# Editing a minibinder against the Thc operon regulatory protein

The target was the Thc operon regulatory protein from Cupriavidus oxalaticus.

Target sequence: MSARTLQLGFRKSKNTTPMEYLRLLRLHGARADLQQARQGKGTVSAIALRHGFTHLSLFSREYRREFGELPSQTLRAASQDPQRG

Starting binder: QDEDEDDDEDYDELEDRLDDAEEDPDAELRRLELLLESVRANYRHLKRSVRRNGKASPYERKILSDLEILYKIFKAMYKEAKERRRRRRRRQ

Backbone model:
Amino acid sequence: MSARTLQLGFRKSKNTTPMEYLRLLRLHGARADLQQARQGKGTVSAIALRHGFTHLSLFSREYRREFGELPSQTLRAASQDPQRG
Amino acid sequence: QDEDEDDDEDYDELEDRLDDAEEDPDAELRRLELLLESVRANYRHLKRSVRRNGKASPYERKILSDLEILYKIFKAMYKEAKERRRRRRRRQ
Repeated sequence: MSARTLQLGFRKSKNTTPMEYLRLLRLHGARADLQQARQGKGTVSAIALRHGFTHLSLFSREYRREFGELPSQTLRAASQDPQRG
Repeated sequence: QDEDEDDDEDYDELEDRLDDAEEDPDAELRRLELLLESVRANYRHLKRSVRRNGKASPYERKILSDLEILYKIFKAMYKEAKERRRRRRRRQ
């Protein structure tokens, strides 16, 4: 089956492109890591890089578009867990 | 050779257009290799989580299946891009 046929089938079933869908999965993975992480210098940057995002400002914009908040805000909320420790 | 493709506005390096890919076949193949590695890394990460928990949730099963589909797509794109580069070099 050709790449084009596979891409068209994917677009029909998922209503998005394979590249956009992978980006979405990478963003969700990064969010999960941020929700489990502790605040620290470079934590957002390290998590973004782990998921293949090399441009931090672009990552932050895409993240906000998807989740409605910045990655630093997700990290801050997770670090303010009412249960200490 | 390396072209200066650094565009720092809303450009995503993993985003690809067919006409841009045909202008630099080596960059196209490198990009597809990165996509394949990203799919593989995500698959391995999720499989480790599933193995730790004993079984996959319905959500995890769907994501694993989608990653298998993505791998097939990017692999097909890679094979076709490699063939296109081979044919172009043969004409030279």

All structures here are models, and every binding outcome is a prediction drawn from them, not a measurement.

## Asp6→Asn/Ser38→Asn/Ile73→Val

In the starting binder, loop residue Asp6 had no lasting partner, Ser38 on helix 1 grazed target Leu22 and Arg26, and Ile73 on helix 2 lay against target Leu6, Phe10 and Pro18. The candidate was predicted to bind worse. Asn6 made a backbone hydrogen bond to target Ser57, but Val73 lost Phe10, and binder Ile63 and Leu67 left target Leu25. Thinner hydrophobic packing was the likely cost.

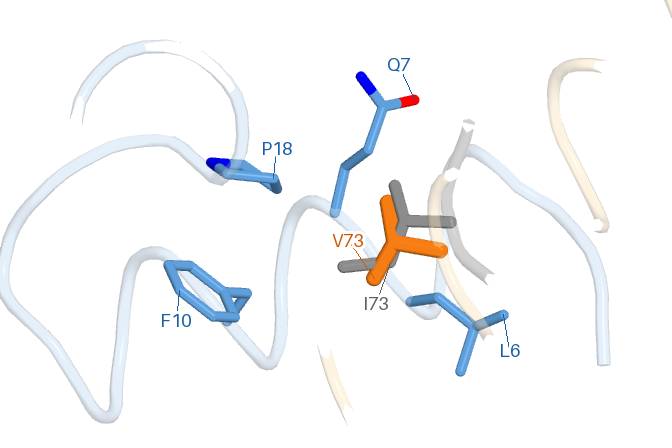
Ile73→Val beside target Leu6, Phe10 and Pro18, with the old side chain gray, the new one orange and target residues blue. Here and below, any dashes link polar atoms that lie close in one sampled model; a bond that most other predictions lack is treated as absent in the text.

## Glu13→Asp/Leu14→Phe/Phe74→Ala

Loop residues Glu13 and Leu14 only brushed the target, whereas Phe74 on helix 2 covered target Pro18, Met19 and Leu22. The result was a large predicted loss, with no reliable docking. Removing the ring probably left that nonpolar patch uncovered.

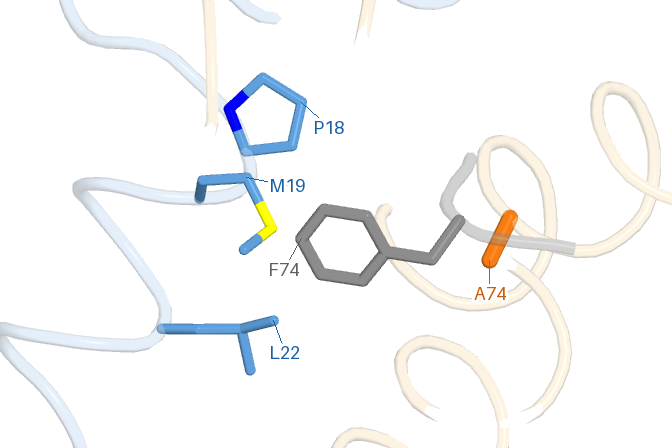
Phe74→Ala with target Pro18, Met19 and Leu22.

## Asp16→Thr/Asp66→Gln/Ile73→Asp/Met77→Leu

Asp16 was a free loop residue. On helix 2, Asp66 paired with target Lys14 and hydrogen-bonded to Tyr21, Ile73 sat in its hydrophobic site, and Met77 met target Ala3 and Gln7. These edits were computed to be highly unfavorable, and the binder could not be placed with confidence. Neutralizing a salt bridge and putting a carboxylate among nonpolar residues were both plausible causes.

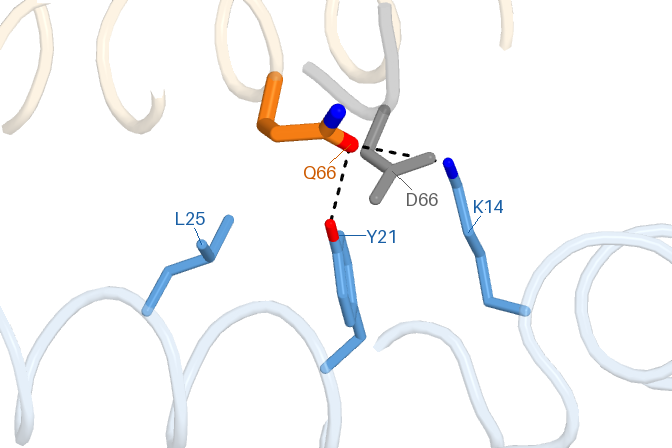
Asp66→Gln with target Lys14, Tyr21 and Leu25.

## Tyr11→Ile/Asp19→Glu/Asn42→Gln

Tyr11 and Asp19 made no persistent contact from the loop, and Asn42 on helix 1 just reached target Leu22 and Arg26. This candidate gave a predicted gain and became the incumbent. In a shifted pose, Gln42 lay along target Arg26 and hydrogen-bonded to His51, while the new loop residues stayed unengaged. The extra methylene probably brought the amide within reach, though the edit was never tested alone.

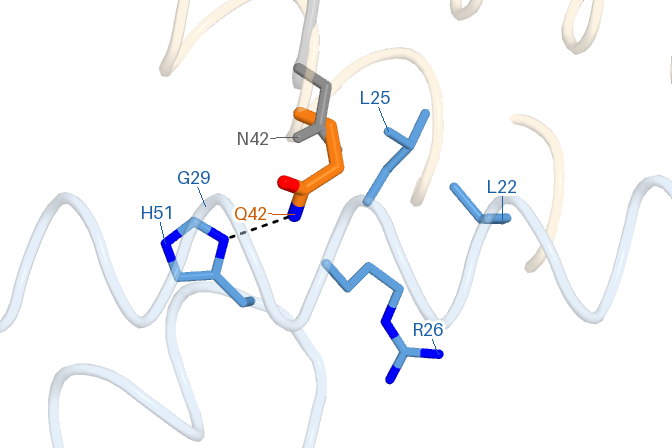
Asn42→Gln with target Leu22, Arg26 and His51.

## Asp10→Gln/Gln42→Met/Leu67→Met

In the incumbent, Asp10 rested on target Leu58, Gln42 engaged Arg26 and His51, and Leu67 on helix 2 met Leu25. The edits were predicted to destabilize the complex. The binder moved, Gln10 came free and Met67 only skimmed Leu25. Met42 touched target Leu22, Leu25 and Arg26, and binder Ser38 hydrogen-bonded to Arg26, apparently too little to offset the losses, which included the His51 bond.

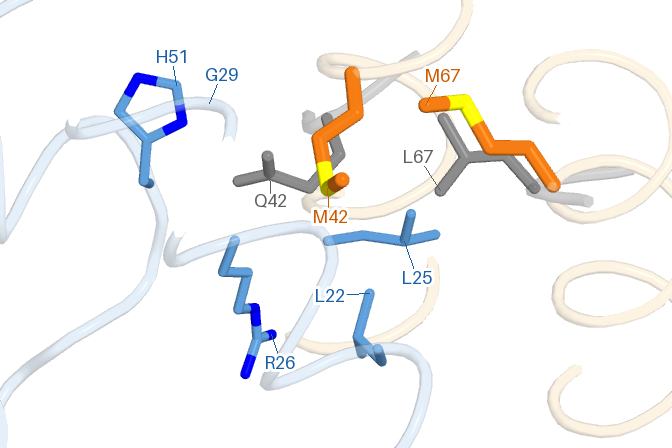
Gln42→Met/Leu67→Met with target Leu22, Leu25, Arg26 and His51.

## Tyr59→Ala/Ile69→Arg/Glu80→Lys

Along helix 2, Tyr59 brushed target His28, Ile69 leaned on Phe10, and Glu80 hydrogen-bonded to the backbone of Ala3. A predicted loss followed. In the altered pose, Arg69 kept Phe10 and added hydrogen bonds to target Ser13 and the Gly9 backbone, but Ala59 and Lys80 were disengaged. Target Ala3 begins a helix, where exposed backbone amides should suit a carboxylate better than a lysine.

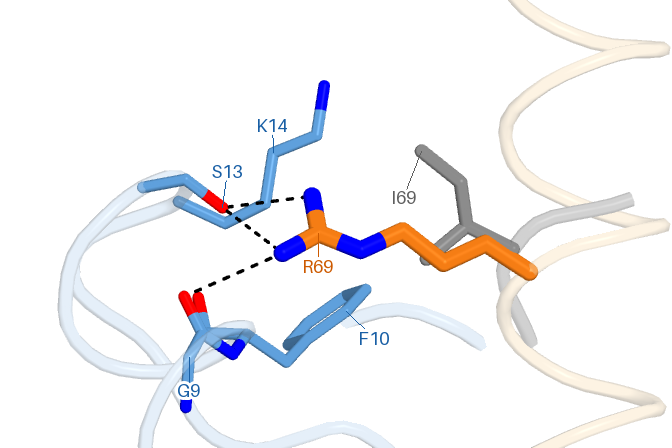
Ile69→Arg with target Gly9, Phe10 and Ser13.

## Asp7→Val/Asp10→Asn/Leu18→Arg/Gln42→Trp

In the loop, Asp7 was free, Asp10 touched target Leu58 and Leu18 grazed Met19; Gln42 held its bond to target His51. The candidate was predicted to bind much worse. The binder shifted, and Val7 replaced residue 10 against Leu58. Trp42 pressed on His51 without the hydrogen bond and left Arg26, which binder Ser38 picked up. The indole may have been too bulky here.

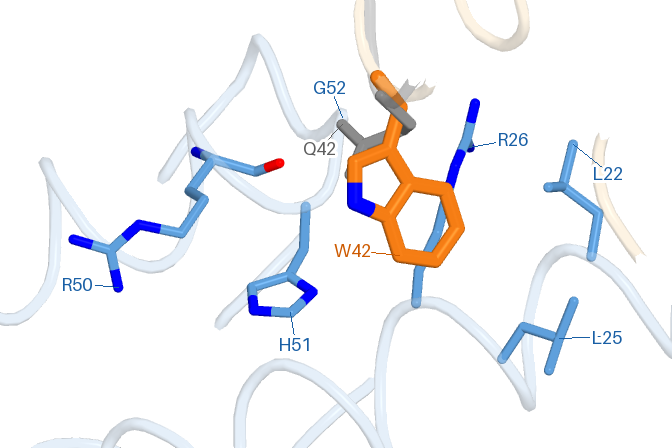
Gln42→Trp with target Arg26, Arg50 and His51, the old binder superposed on the new pose.

## Ser38→Asn/Leu67→Val/Leu70→Phe

Ser38 was peripheral, Leu67 contacted target Leu25, and Leu70, midway along helix 2, nestled among target Phe10, Pro18, Tyr21 and Leu22. The combination was predicted to destabilize the complex severely, and no trustworthy pose emerged. Phenylalanine may have overfilled the pocket, while valine offered less reach toward Leu25.

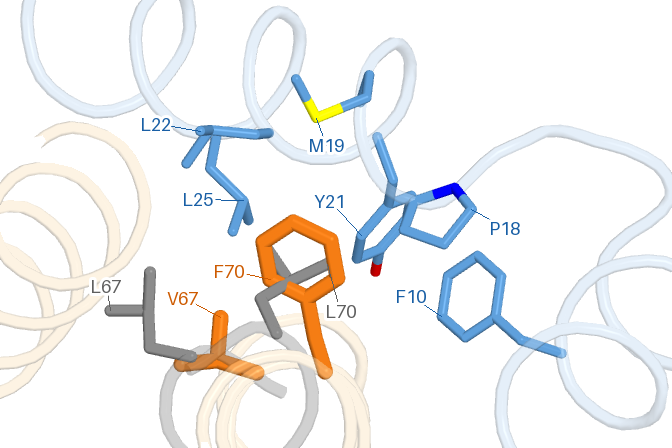
Leu67→Val/Leu70→Phe with target Phe10, Pro18, Tyr21, Leu22 and Leu25.

## Lys62→Pro/Ile73→Leu/Glu80→Asn

Lys62 on helix 2 sat near the like charge of target Lys14, Ile73 met Leu6, Phe10 and Pro18, and Glu80 bonded to Ala3. The predicted loss was large. The binder slid, with Pro62 out of contact and Asn80 scarcely reaching Ala3. Leu73 touched target Ala3, Leu6, Gln7 and Pro18, but both it and binder Ile69 missed Phe10. Proline may also have disturbed the helix, outweighing any relief from repulsion.

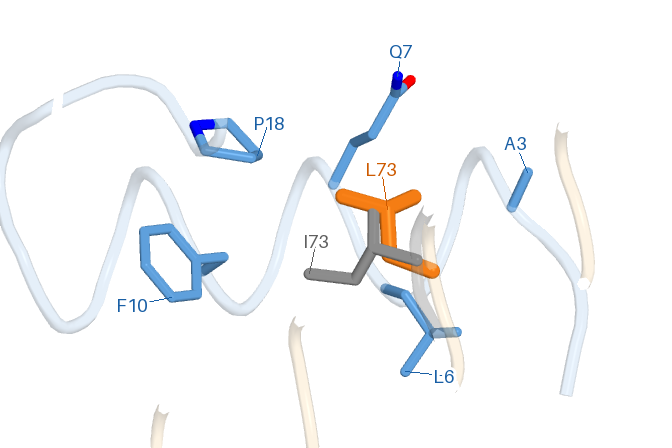
Ile73→Leu with target Ala3, Leu6, Gln7, Phe10 and Pro18.

## Asp7→His/Leu18→Tyr/Lys72→Phe/Ala76→Val

Asp7 was free and Leu18 grazed target Met19; on helix 2, Lys72 brushed target Leu6 and Ala76 touched Ala3. The edits were predicted to stabilize the complex, making this the new incumbent. Phe72 settled against Leu6 and Val76 spanned Ala3 and Leu6, although binder Ile73 gave up Leu6. With the loop contacts unchanged, better hydrophobic cover of Leu6 was the likeliest explanation.

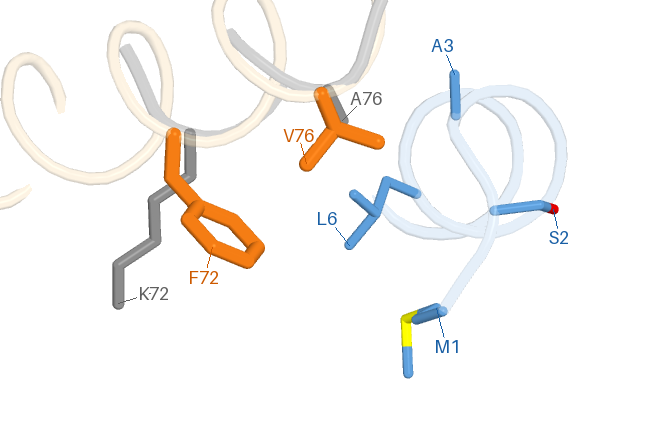
Lys72→Phe/Ala76→Val with target Ala3 and Leu6.

## Gln42→Trp/Leu70→Phe/Phe74→Ala

Gln42 engaged target Arg26 and His51, while Leu70 and Phe74 shared the surface around target Pro18 and Leu22. The candidate was computed to be strongly unfavorable and lacked a dependable binding mode. A ring added at 70 apparently could not replace the one removed at 74, though Trp42 may have contributed.

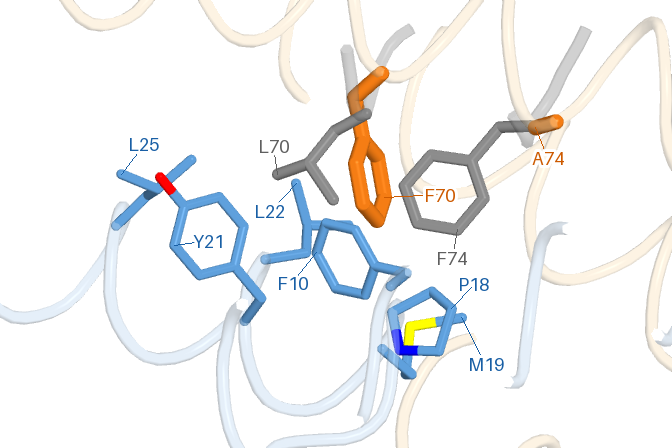
Leu70→Phe/Phe74→Ala with target Phe10, Pro18, Met19, Tyr21 and Leu22.

## Glu3→Pro/Asp6→Asn/Leu70→Gln/Phe74→Val

Glu3 and Asp6 had no steady partners; Leu70 and Phe74 both lay against target Pro18 and Leu22. Binding was predicted to be far worse. The binder docked differently, with Gln70 on target Leu22 and Leu25, and Val74 on Leu22 alone. A polar amide and a smaller side chain probably could not hold the original hydrophobic site.

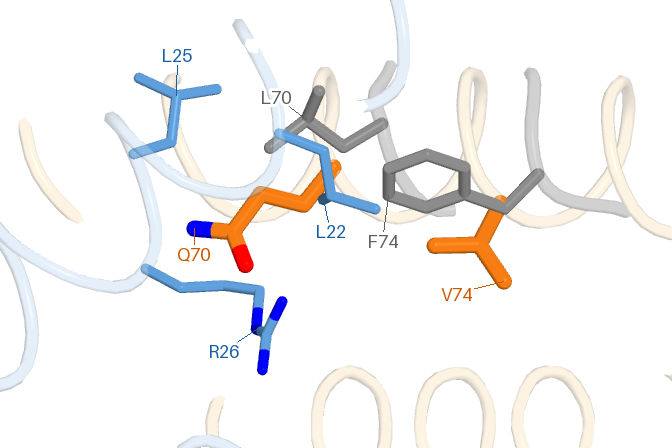
Leu70→Gln/Phe74→Val with target Leu22, Leu25 and Arg26, the old binder superposed on the new pose.

## Ile11→Asn/Leu35→His/Ile73→Val

Ile11 was free, Leu35 on helix 1 touched target Met19, and Ile73 met Phe10 and Pro18. This was a predicted loss. His35 reached Met19 and Leu22, while Val73 traded Phe10 for Leu6. As the binder shifted, its Gln42 and His45 lost target His51, and its Ile63 lost Leu25. Both Val73 candidates thus shed Phe10 and loosened at Leu25, suggesting that isoleucine helped seat the helix.

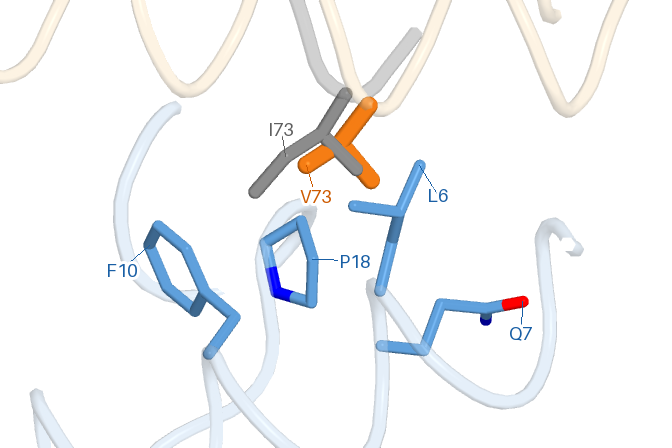
Ile73→Val with target Leu6, Phe10 and Pro18.

## Glu3→Leu/Asp4→Asn/Glu80→Met

Glu3 and Asp4 lacked stable contacts, and Glu80 bonded to the backbone of target Ala3. The change was computed to be unfavorable. Met80 still touched Ala3 but lost the hydrogen bond, and binder His45 left target His51. With both loop positions still unengaged, the missing carboxylate at 80 was the leading suspect.

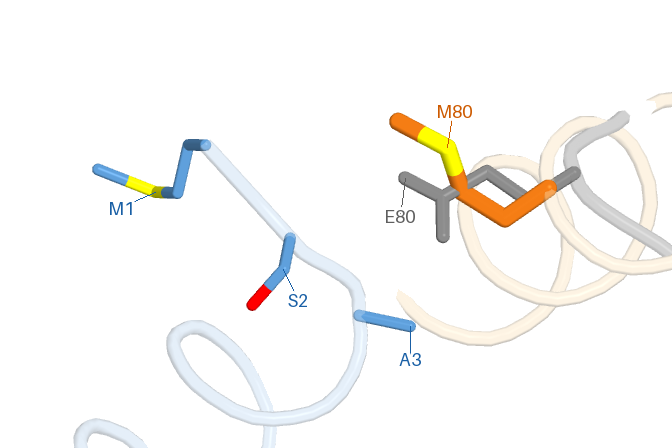
Glu80→Met with target Met1, Ser2 and Ala3.

## Asp16→Glu/Leu35→Ile/Leu67→Phe/Glu80→Arg

Asp16 was free, while Leu35, Leu67 and Glu80 contacted target Met19, Leu25 and Ala3, respectively. The model gave a large predicted loss. Phe67 kept Leu25, but Ile35 only skimmed Met19 and Arg80 disengaged. The displaced binder also lost its hold on target His51 and its Val76 contact with Leu6. Charge reversal at 80 and extra bulk at 67 may both have unseated it.

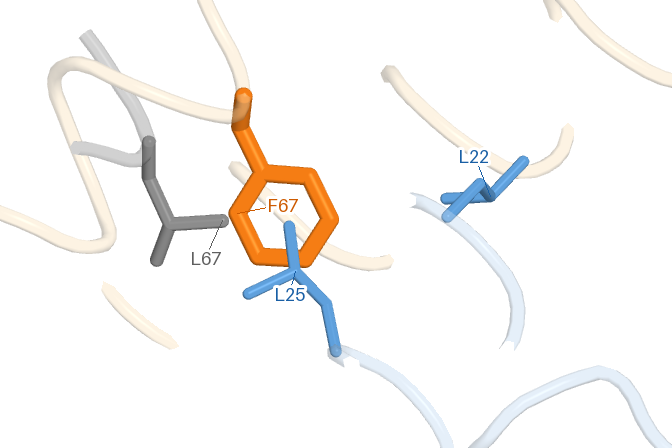
Leu67→Phe with target Leu22 and Leu25.

## Glu5→Thr/Ile11→Val/Gln42→Phe

In the loop, Glu5 grazed target Ser57 and Ile11 was free; Gln42 linked target Arg26 and His51. The candidate was predicted to bind much worse. Phe42 lay against target Leu25 and Arg26 with no bond to His51, and binder Lys62 lost a hydrogen bond to target Tyr21. Those losses probably mattered, though they did not fully explain the size of the drop.

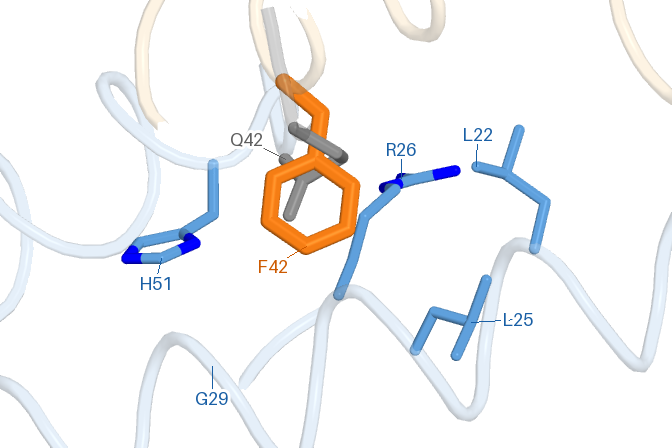
Gln42→Phe with target Leu25, Arg26 and His51.

## What the target wants

The best design carried Tyr11→Ile/Asp19→Glu/Asn42→Gln and Asp7→His/Leu18→Tyr/Lys72→Phe/Ala76→Val. It had a confidently modelled interface and was predicted to bind better than the start.

Final binder: QDEDEDHDEDIDELEDRYEDAEEDPDAELRRLELLLESVRAQYRHLKRSVRRNGKASPYERKILSDLEILYFIFKVMYKEAKERRRRRRRRQ

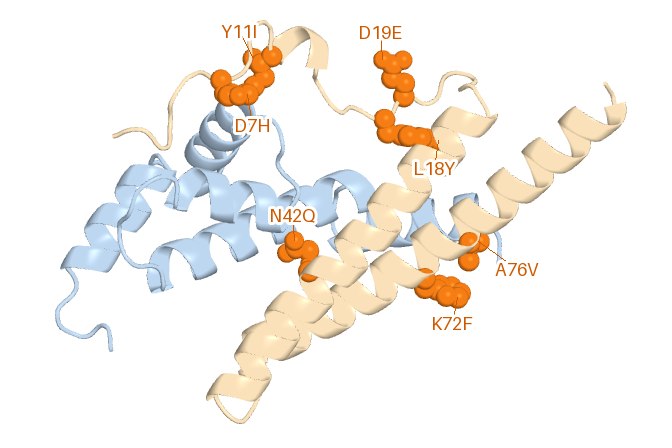
The final complex, with the target pale blue, the binder pale orange and side chains that differ from the start as orange spheres.

The predictions favored a closely fitted hydrophobic face on binder helix 2. Leu70 and Phe74 covered the target surface around Pro18 and Leu22, Ile69 and Ile73 met Phe10, and Ile63 and Leu67 met Leu25. Phe72, Val76 and Met77 extended that face to target Ala3, Leu6 and Gln7. From helix 1, Leu35 and Val39 added nonpolar cover for target Met19 and Leu22.

At the edges, the models favored specific polar partners: binder Asp66 for target Lys14 and Tyr21, Glu80 for the Ala3 backbone, and Gln42, long enough to reach His51, with binder His45 alongside. The binder's acidic N-terminal loop made no steady contact in the final complex.

Because edits always came in groups, each preference remains an inference. The predictions argued against shrinking 73 or 74, polar residues at 70 or 73, extra bulk at 67 or 70, proline in helix 2, hydrophobic or aromatic replacements for Gln42, and removing the acids at 66 and 80.